Tuning a nanobody against a bacterial peroxiredoxin

The target is a bacterial peroxiredoxin: MSELKVHDRAPDFELIGHDGETYRLADYRGQPVVIMFYPMDFSAVCSEEHACMLDAMSQFNRLEAQVFGISVDHKAAHAAFVKQKGLTYPLLADFHPKGAVGRLYGVYLEDKGFHARWTFVIDPEGRVSYIQKNQISEVPEIDDLVEAVKESL

The starting nanobody, numbered sequentially along its chain, is: QVQLVESGGGVVQTGDSLMLSCTVSGHTRYVVQMGWFRQTPRKQREFVAAINVYSGRTIYGNSVKGRFTVSRDNAKNMVYLRMNSLKPEDTAVYFCAVSQFQVPFDILPKRYNYWGQGTQVTVSS

In silico complex, binder last:
């Protein structure tokens, strides 16, 4: 099975968000998308990752980029996490079938039962333009994501 | 929770100008895009205009392009709709709306999370 690479068409998906709404990647043609896959809500590293992303949201909004966080957590856990951290972007539930979207992106870790910490930048034409692959214990470099969004325009 | 209050509606003559205001209060950090819609009794809500409050980019419906201008005052949490060259066809209840996330380039009302109560604009022949 081929690993998803820069210039590949990003796999489409339709997931329920923390707010109960349905989000489809295909709806965002014409603008960049940042997809932040992460292991689970409420862990220390994931909490720091989302705090850093929250601090950068004005930059992503200025670039008209949609940010999504995706983990295997149920939408109820996402809702509680969004409320606790004051997040201003949707968290999407890759809950059932468990990790189905993560498998399409090559990030679901079968031996652990959750997603790797990889972030994809999707250009306005729906193709992967940048991939940041972090270790589970490593917080993403948000400045690099902002630059990748600028370069995808 | 975000609350929206429209003002500035009224009765005007064909060819007149009018400016609508929308005051946004509550959890305003969730406000990413602000839009105007309008509705007559026999039609679904029609998209009029929108503005991204971070980038300043504007989008207009085809029926109002060139005549209407949307603008913002972020310090006051206000959005304005300046309507020039009004026609009887512009008669409607005008609603302001807010999206807390990026709104795709479609103009559907379902993409907006919070709505005002509306203000009537009536354009006489």
């Amino acid at each position: 099975m081929s690993e998803l690479k820069v210039h590949d068409r990003a796999p489409d998906f339709e997931l329920i968000g923390h707010d109960g709404e349905t989000y489809r990647l295909a709806d965002y043609r014409g603008q960049p998308v940042v997809i932040m896959f992460y292991p689970m809500d409420f862990s220390a590293v994931c909490s720091e990752e989302h705090a850093c992303m929250l601090d950068a949201m004005s930059q992503f909004n200025r670039l008209e980029a949609q940010v999504f966080g995706i983990s295997v957590d149920h939408k109820a856990a996402h809702a509680a996490f969004v409320k606790q951290k004051g997040l201003t972007y949707p968290l999407l539930a890759d809950f059932h079938p468990k990790g189905a979207v993560g498998r399409l992106y090559g990030v679901y870790l079968e031996d652990k039962g959750f997603h790797a910490r990889w972030t994809f930048v999707i250009d306005p034409e729906g193709r992967v333009s940048y991939i940041q692959k972090n270790q589970i214990s490593e917080v993403p470099e948000i400045d690099d994501l902002v630059e990748a969004v600028k370069e995808s325009l | 929770q975000v609350q929206l209050v429209e003002s500035g509606g009224g009765v005007v003559q064909t060819g007149d100008s009018l400016m609508l205001s929308c005051t946004v209060s509550g959890h305003t950090r969730y406000v990413v895009q602000m839009g105007w819609f309008r509705q007559t009794p026999r039609k679904q809500r029609e998209f009029v205009a929108a503005i991204n409050v971070y980038s300043g980019r504007t989008i207009y419906g085809n029926s109002v392009k060139g005549r209407f201008t949307v603008s913002r005052d972020n310090a006051k949490n206000m959005v304005y709709l300046r309507m020039n060259s009004l026609k009887p066809e512009d008669t409607a209840v005008y609603f302001c709306a807010v999206s807390q996330f990026q709104v795709p380039f479609d103009i559907l009302p379902k993409r907006y999370n919070y709505w005002g109560q509306g203000t009537q604009v009536t354009v006489s022949s």

The structures and binding effects described here, however plausible, are computed predictions rather than measurements.

Problem: The binder's Arg57 forms a salt bridge with target Glu64, and its Phe101 rests against target Tyr23, Thr88, Tyr89 and Pro90. Do R57S and F101M compromise recognition of the target?

Solution: Yes, predicted recognition suffers, and the starting design remains the current lead. The mutant cannot be placed reliably on the target, so the lost charge and the lost aromatic ring are both suspects.

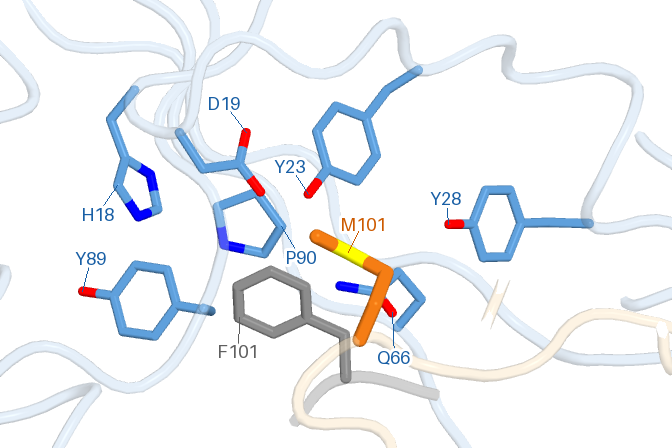
F101M laid onto the earlier design's pose, with the old side chain gray, the new one orange and target residues, including Tyr23, Tyr89 and Pro90, blue. Each close-up shows one of several predicted models, with close polar atoms joined by dashes; the description keeps to bonds found in a majority of the models.

Problem: The binder's Arg29 grazes target Gly86 and Thr88, while its Gln102 hydrogen-bonds to target Asn61 and Gln66 and lies against Glu64 and Ala65. How would R29H and Q102L change engagement with the target?

Solution: They strengthen predicted engagement, and this mutant becomes the current lead. His29 makes no lasting contact, and Leu102 keeps the packing on target Glu64 and Ala65 without the hydrogen bonds. Elsewhere, binder Asn52 gains hydrogen bonds to target Glu64 and the Asn61 backbone, and binder Arg111 to the target's Thr22 backbone. A small resettling of the interface may explain the gain.

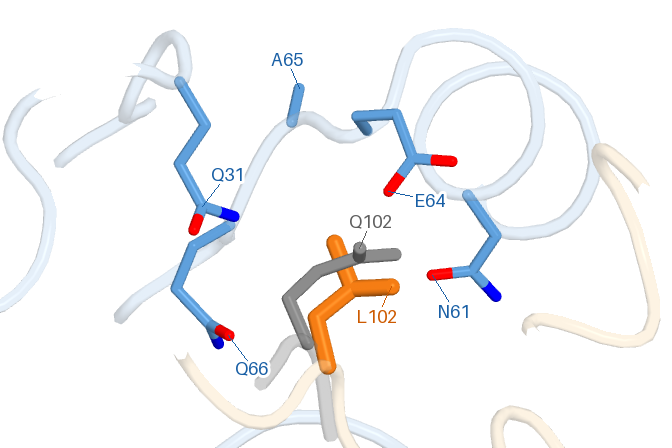
Q102L beside target Asn61, Glu64, Ala65 and Gln66.

Problem: The binder's Arg57 and Lys110 form salt bridges with target Glu64 and Glu21, respectively. Is there any binding penalty from R57S with K110R?

Solution: Yes, a penalty is predicted, so neither is kept. Arg110 preserves its bridge and adds packing on target Glu21, while Ser57 offers Glu64 only a hydrogen bond. A short, neutral side chain is probably a poor replacement for a charged partner.

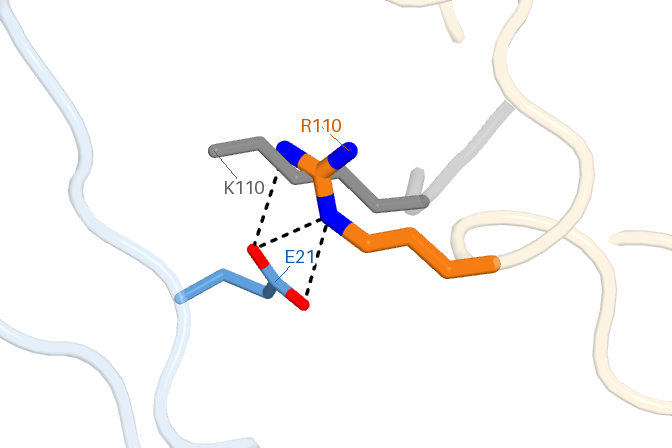
K110R beside target Glu21.

Problem: The binder's Phe101 sits against target His18, Thr88, Tyr89 and Pro90, and its Pro104 against target Tyr28. Do F101M and P104K sacrifice binding strength?

Solution: Yes, computed strength falls, and the current lead stays. Both new residues keep the old partners, but other binder residues lose contacts with target Thr88, Ala65 and Thr22. Replacing two rigid side chains with flexible ones may loosen the binder's CDR3 loop.

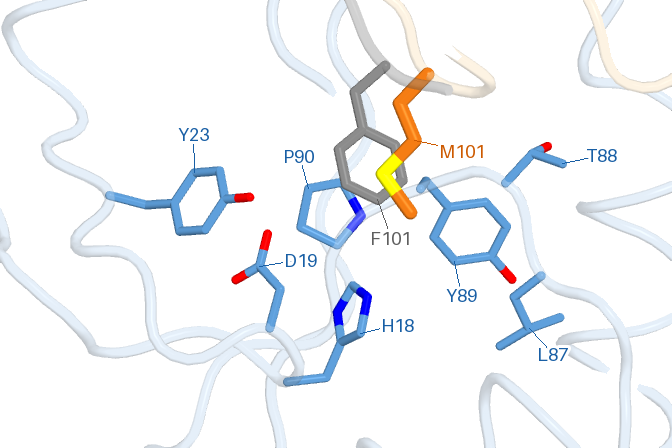
F101M among target His18, Thr88, Tyr89 and Pro90.

Problem: The binder's Ser55 touches target Arg62 and hydrogen-bonds to Glu64, the salt-bridge partner of binder Arg57. Judge the mutant with S55Q and R57S: does binding drop?

Solution: Yes, predicted binding drops sharply, and the mutant is set aside. No dependable arrangement of the complex emerges. Disturbing two partners of target Glu64 at once plausibly undermines the grip of the binder's CDR2 loop.

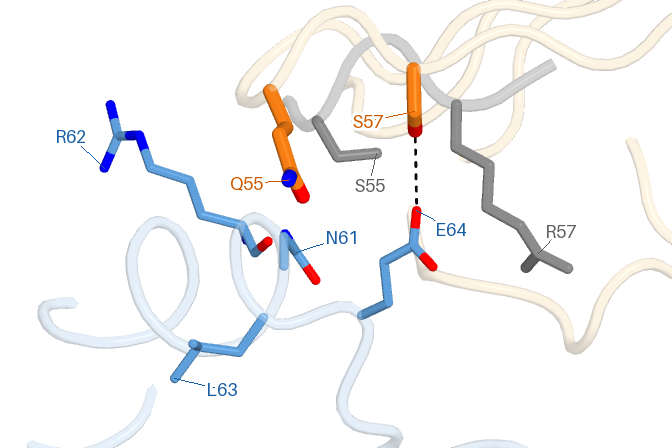
S55Q and R57S near target Asn61, Arg62 and Glu64.

Problem: The binder's Tyr30 leans on target Thr88, while its Arg111 touches target Tyr23 and hydrogen-bonds to the Thr22 backbone. Do Y30L and R111I compromise recognition?

Solution: Yes, modelled recognition is poorer, and both are dropped. Leu30 only brushes target Thr88, and Ile111 finds no stable partner. These shorter side chains probably lack the reach, and neither can donate a hydrogen bond.

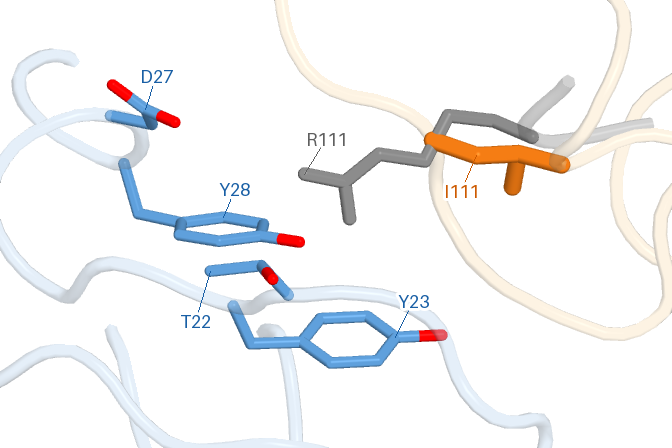
R111I near target Thr22, Tyr23 and Asp27.

Problem: The binder's Arg57 and Lys110 pair with target Glu64 and Glu21, and its Pro104 contacts target Tyr28. How would R57S, P104K and K110R change engagement?

Solution: They weaken predicted engagement, leaving the current lead in place. Arg110 holds target Glu21, but Lys104 merely skims target Tyr28, Arg29 and Gln31. Ser57 again reduces a salt bridge to a hydrogen bond, a likely part of the cost.

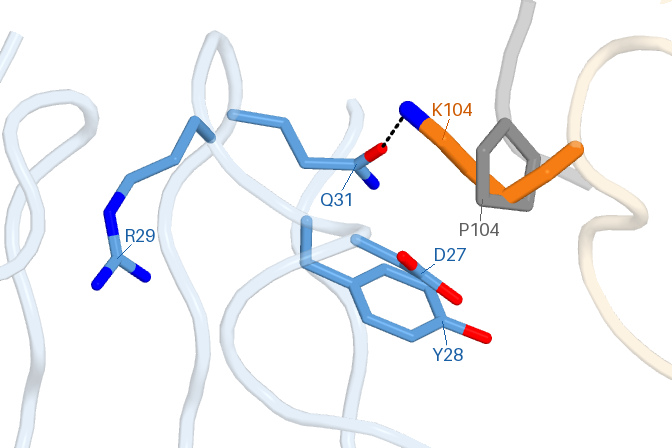
P104K near target Asp27, Tyr28, Arg29 and Gln31.

Problem: The binder's Phe101 covers target His18 and Thr88 through Pro90, while its Arg57 and Lys110 hold the two target glutamates. Any binding penalty from combining R57S, F101M and K110R?

Solution: Yes, there is a computed penalty, and nothing carries forward. Arg110 keeps its bridge, but Met101 does not reach target His18 and Ser57 only hydrogen-bonds to target Glu64. The recurring losses with R57S implicate the missing charge, although that change has not been tested alone.

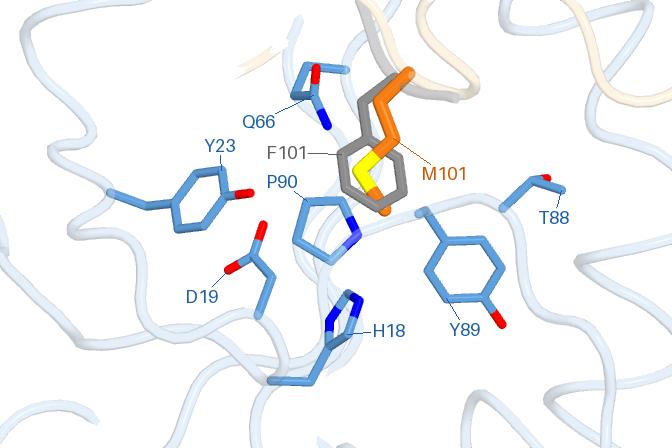
F101M with target His18, Thr88, Tyr89 and Pro90.

Problem: The binder's Tyr30 touches target Thr88, its Tyr54 lies across target Ser58, Asn61 and Arg62, and its Phe101 fills the patch around target Tyr89. Do Y30T, Y54R and F101Y sacrifice binding strength?

Solution: Yes, a great deal of predicted strength is lost, and the current lead stands. With no trustworthy placement, the reasons are guesses: Arg54 could repel target Arg62, Thr30 may be too short, or the Tyr101 hydroxyl may not fit.

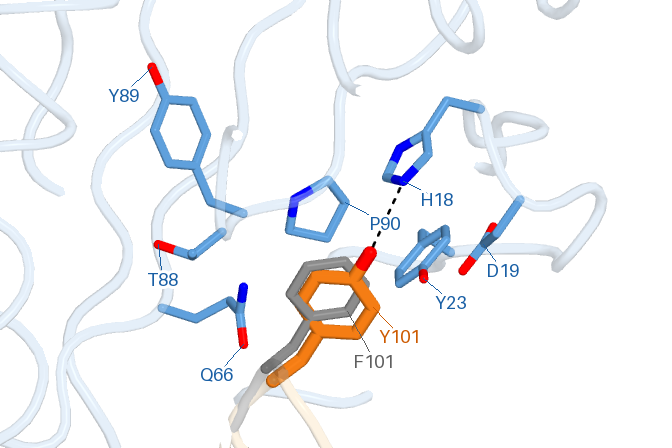
F101Y near target His18, Asp19, Tyr89 and Pro90.

Problem: The binder's Val31 has no regular target contact, unlike its Arg57 at target Glu64 and its Phe101 near target His18 and Tyr89. Judge the mutant with V31I, R57S and F101M: does binding drop?

Solution: Yes, it drops steeply in the prediction, and the mutant is discarded. The salt bridge to target Glu64 and the contact with His18 disappear, while Ile31 stays off the target. The previous mutant with R57S and F101M shares those losses, so contacts do not explain the larger fall.

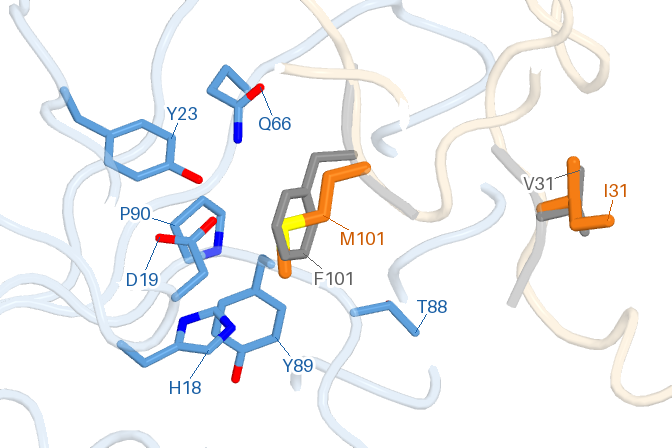
F101M and V31I, with target residues including His18, Thr88 and Tyr89.

Problem: The binder's Pro104 rests on target Tyr28, its Ile107 has no persistent contact, and its Lys110 pairs with target Glu21. Do P104K, I107D and K110R compromise recognition?

Solution: No, predicted recognition improves, and this becomes the current lead. Lys104 stays on target Tyr28 and hydrogen-bonds to Gln31 and the Asp27 backbone, Arg110 adds packing on target Glu21, and Asp107 remains unengaged. Binder Gln100 gains a hydrogen bond to the target's Leu87 backbone, though some packing is lost elsewhere. P104K and K110R fare worse alongside R57S, so keeping Arg57, adding Asp107, or both probably make the difference.

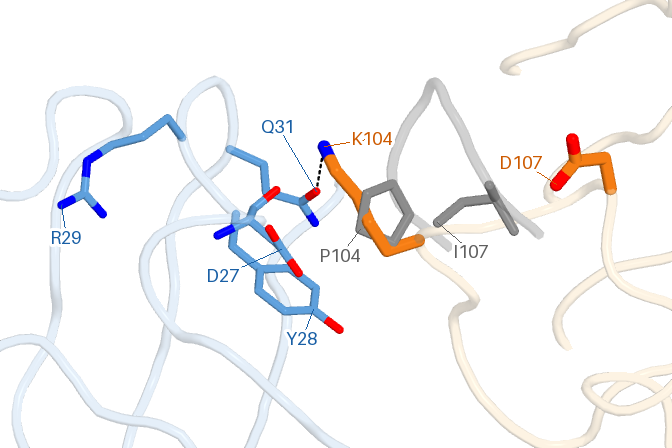
P104K and I107D, with target Asp27, Tyr28, Arg29 and Gln31.

Problem: The binder's Val53 makes no consistent contact, its Arg57 bridges to target Glu64, and its Phe101 now meets target His18, Val82, Thr88 and Tyr89. How would V53L, R57S and F101M change engagement?

Solution: They greatly weaken modelled engagement and are not kept. Met101 occupies much the same patch, but Ser57 gives up the salt bridge and binder Gln100 loses its hydrogen bond. Leu53 stays off the target, so any harm from it is presumably indirect.

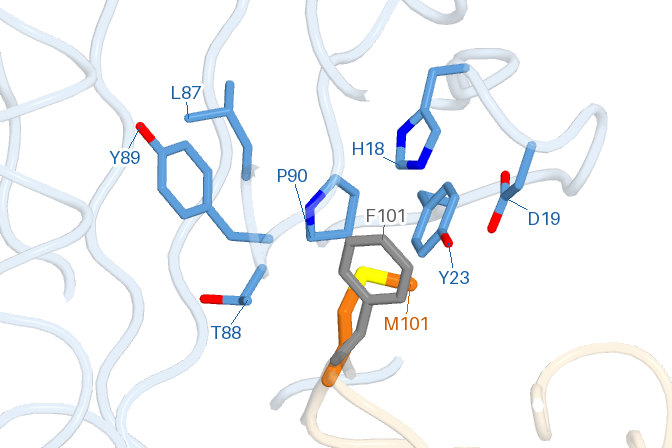
F101M beside target His18, Leu87, Thr88 and Tyr89.

Problem: The binder's Tyr54 lies along target Ser58, Asn61 and Arg62, its Ser55 hydrogen-bonds to target Glu64, and its Leu102 touches that same glutamate. Any binding penalty from Y54F, S55D and L102F?

Solution: Yes, a heavy one is predicted, and the current lead is unchanged. The mutant's position on the target is uncertain. Repulsion between Asp55 and target Glu64 is a plausible cause, though the lost tyrosine hydroxyl or the bulk of Phe102 could contribute.

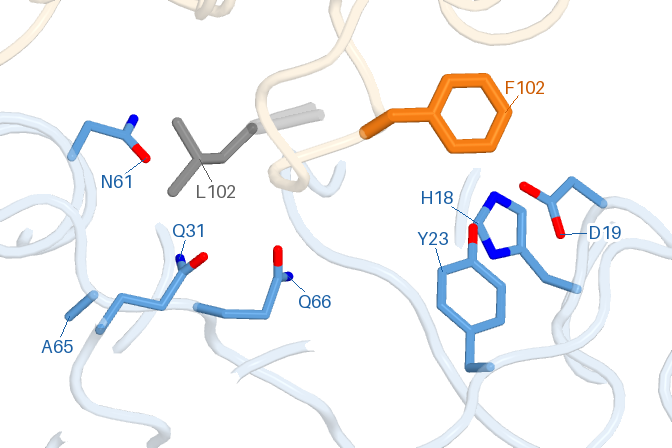
L102F laid onto the earlier design's pose, near target Asn61, Ala65 and Gln66.

Problem: The binder's His29 and Asp106 have no lasting target contacts, while its Phe101 touches target His18, Val82, Thr88 and Tyr89. Do H29S, F101M and D106A sacrifice binding strength?

Solution: No, predicted strength improves, making this the current lead. Met101 trades target Val82 for Pro90, binder Arg111 gains a salt bridge to target Glu21, and binder Gln100 loses its hydrogen bond. Ser29 and Ala106 stay unengaged, but removing a negative charge may suit this acidic surface. Methionine is evidently acceptable at 101 here, without being shown to cause the gain.

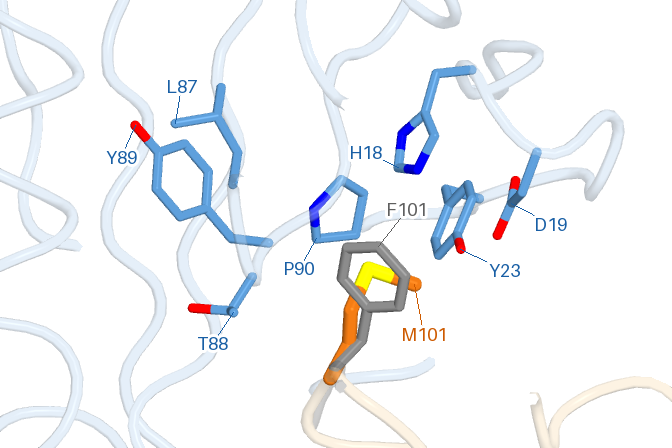
F101M against target His18, Thr88, Tyr89 and Pro90.

Problem: The binder's Arg57 and Arg110 form salt bridges with target Glu64 and Glu21, and its Leu102 also touches Glu64. Judge the mutant with R57I, L102K and R110Y: does binding drop?

Solution: Yes, computed binding plunges, and the current lead stays. No convincing binding geometry is found. Removing two salt bridges is the likely reason, and the new charge on Lys102 apparently cannot compensate.

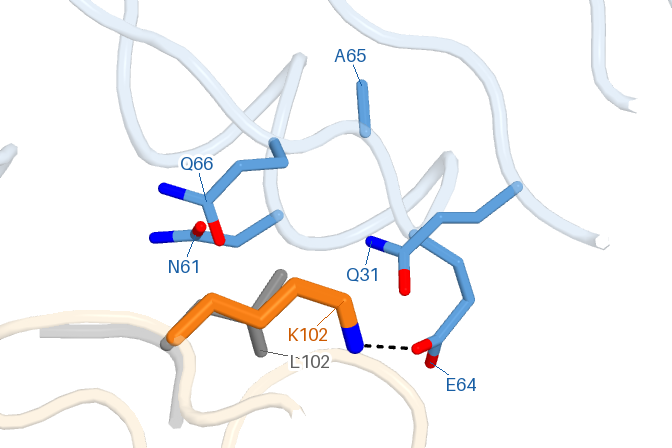
L102K near target Asn61, Glu64, Ala65 and Gln66.

Problem: The binder's Tyr54 spans target Ser58, Asn61 and Arg62, its Ser55 hydrogen-bonds to target Glu64, and its Lys104 to target Asp27 and Gln31. Do Y54L, S55T and K104L compromise recognition?

Solution: Yes, predicted recognition is badly compromised, and none is retained. All three new residues still touch the target, but those hydrogen bonds vanish and Leu54 misses target Ser58. Binder Arg111 also loses its salt bridge. Packing alone seems insufficient on such a polar surface.

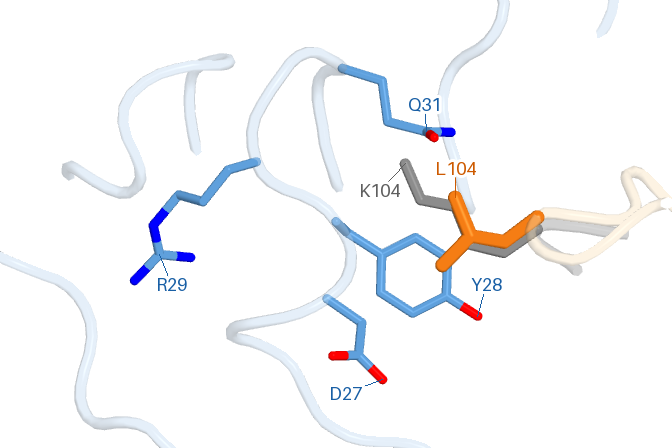
K104L beside target Asp27, Tyr28 and Gln31.

Problem: The binder's Arg57 bridges to target Glu64, while its Lys104 rests on target Tyr28 and hydrogen-bonds to Asp27 and Gln31. How would R57Y and K104H change engagement?

Solution: They weaken predicted engagement severely, so the current lead holds. His104 preserves both hydrogen bonds, whereas Tyr57 lies against target Glu64 with no charge to offer. That points to the lost salt bridge as the likelier cause.

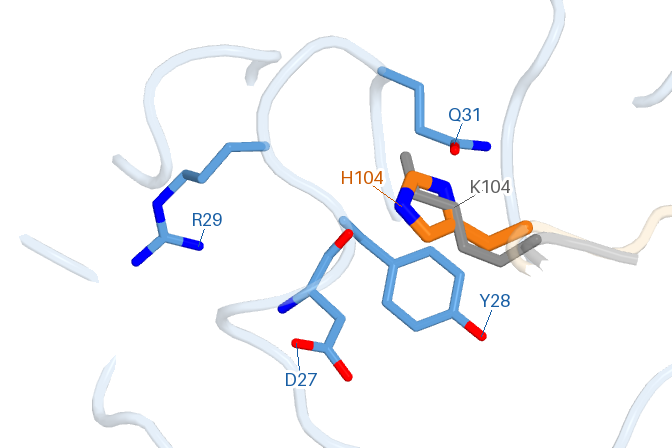
K104H beside target Asp27, Tyr28 and Gln31.

The best design overall carries R29S, F101M, Q102L, P104K, D106A, I107D and K110R. It is predicted to bind far better than the starting nanobody, with a confidently modelled interface.

Its sequence is: QVQLVESGGGVVQTGDSLMLSCTVSGHTSYVVQMGWFRQTPRKQREFVAAINVYSGRTIYGNSVKGRFTVSRDNAKNMVYLRMNSLKPEDTAVYFCAVSQMLVKFADLPRRYNYWGQGTQVTVSS

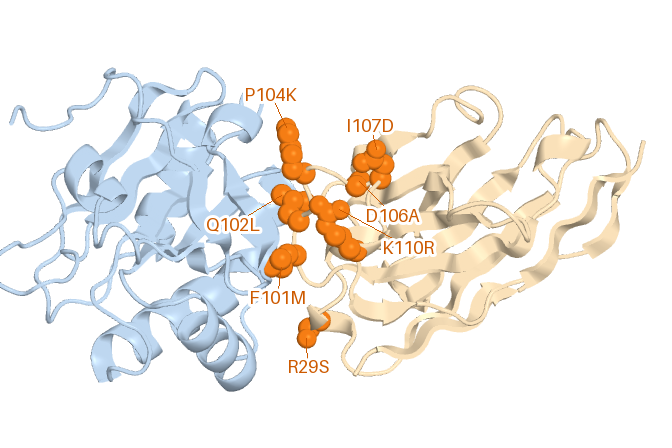
The whole final complex, with the target pale blue, the binder pale orange and side chains that differ from the start as orange spheres.

The predictions favor a binder that meets the target's two glutamates with positive charge: Arg57 for Glu64, and Arg110 and Arg111 for Glu21. Every mutant lacking Arg57 fares worse, though each carries other changes too. Around it, the favored design keeps the small polar Asn52 and Ser55 bonded to target Glu64, and the broad ring of Tyr54 across the target helix at Ser58, Asn61 and Arg62.

In the binder's CDR3, the predictions favor a hydrophobic phenylalanine or methionine at 101 against target His18, Thr88 and Tyr89, with leucine accommodated at 102. Lysine at 104 appears useful when its context lets it hydrogen-bond to target Asp27 and Gln31. The changes to avoid, judging from these combined mutants, are neutralizing the binder's interface arginines, placing like charges beside target Glu64 or Arg62, and trading hydrogen bonds at binder positions 55, 104 and 111 for packing alone.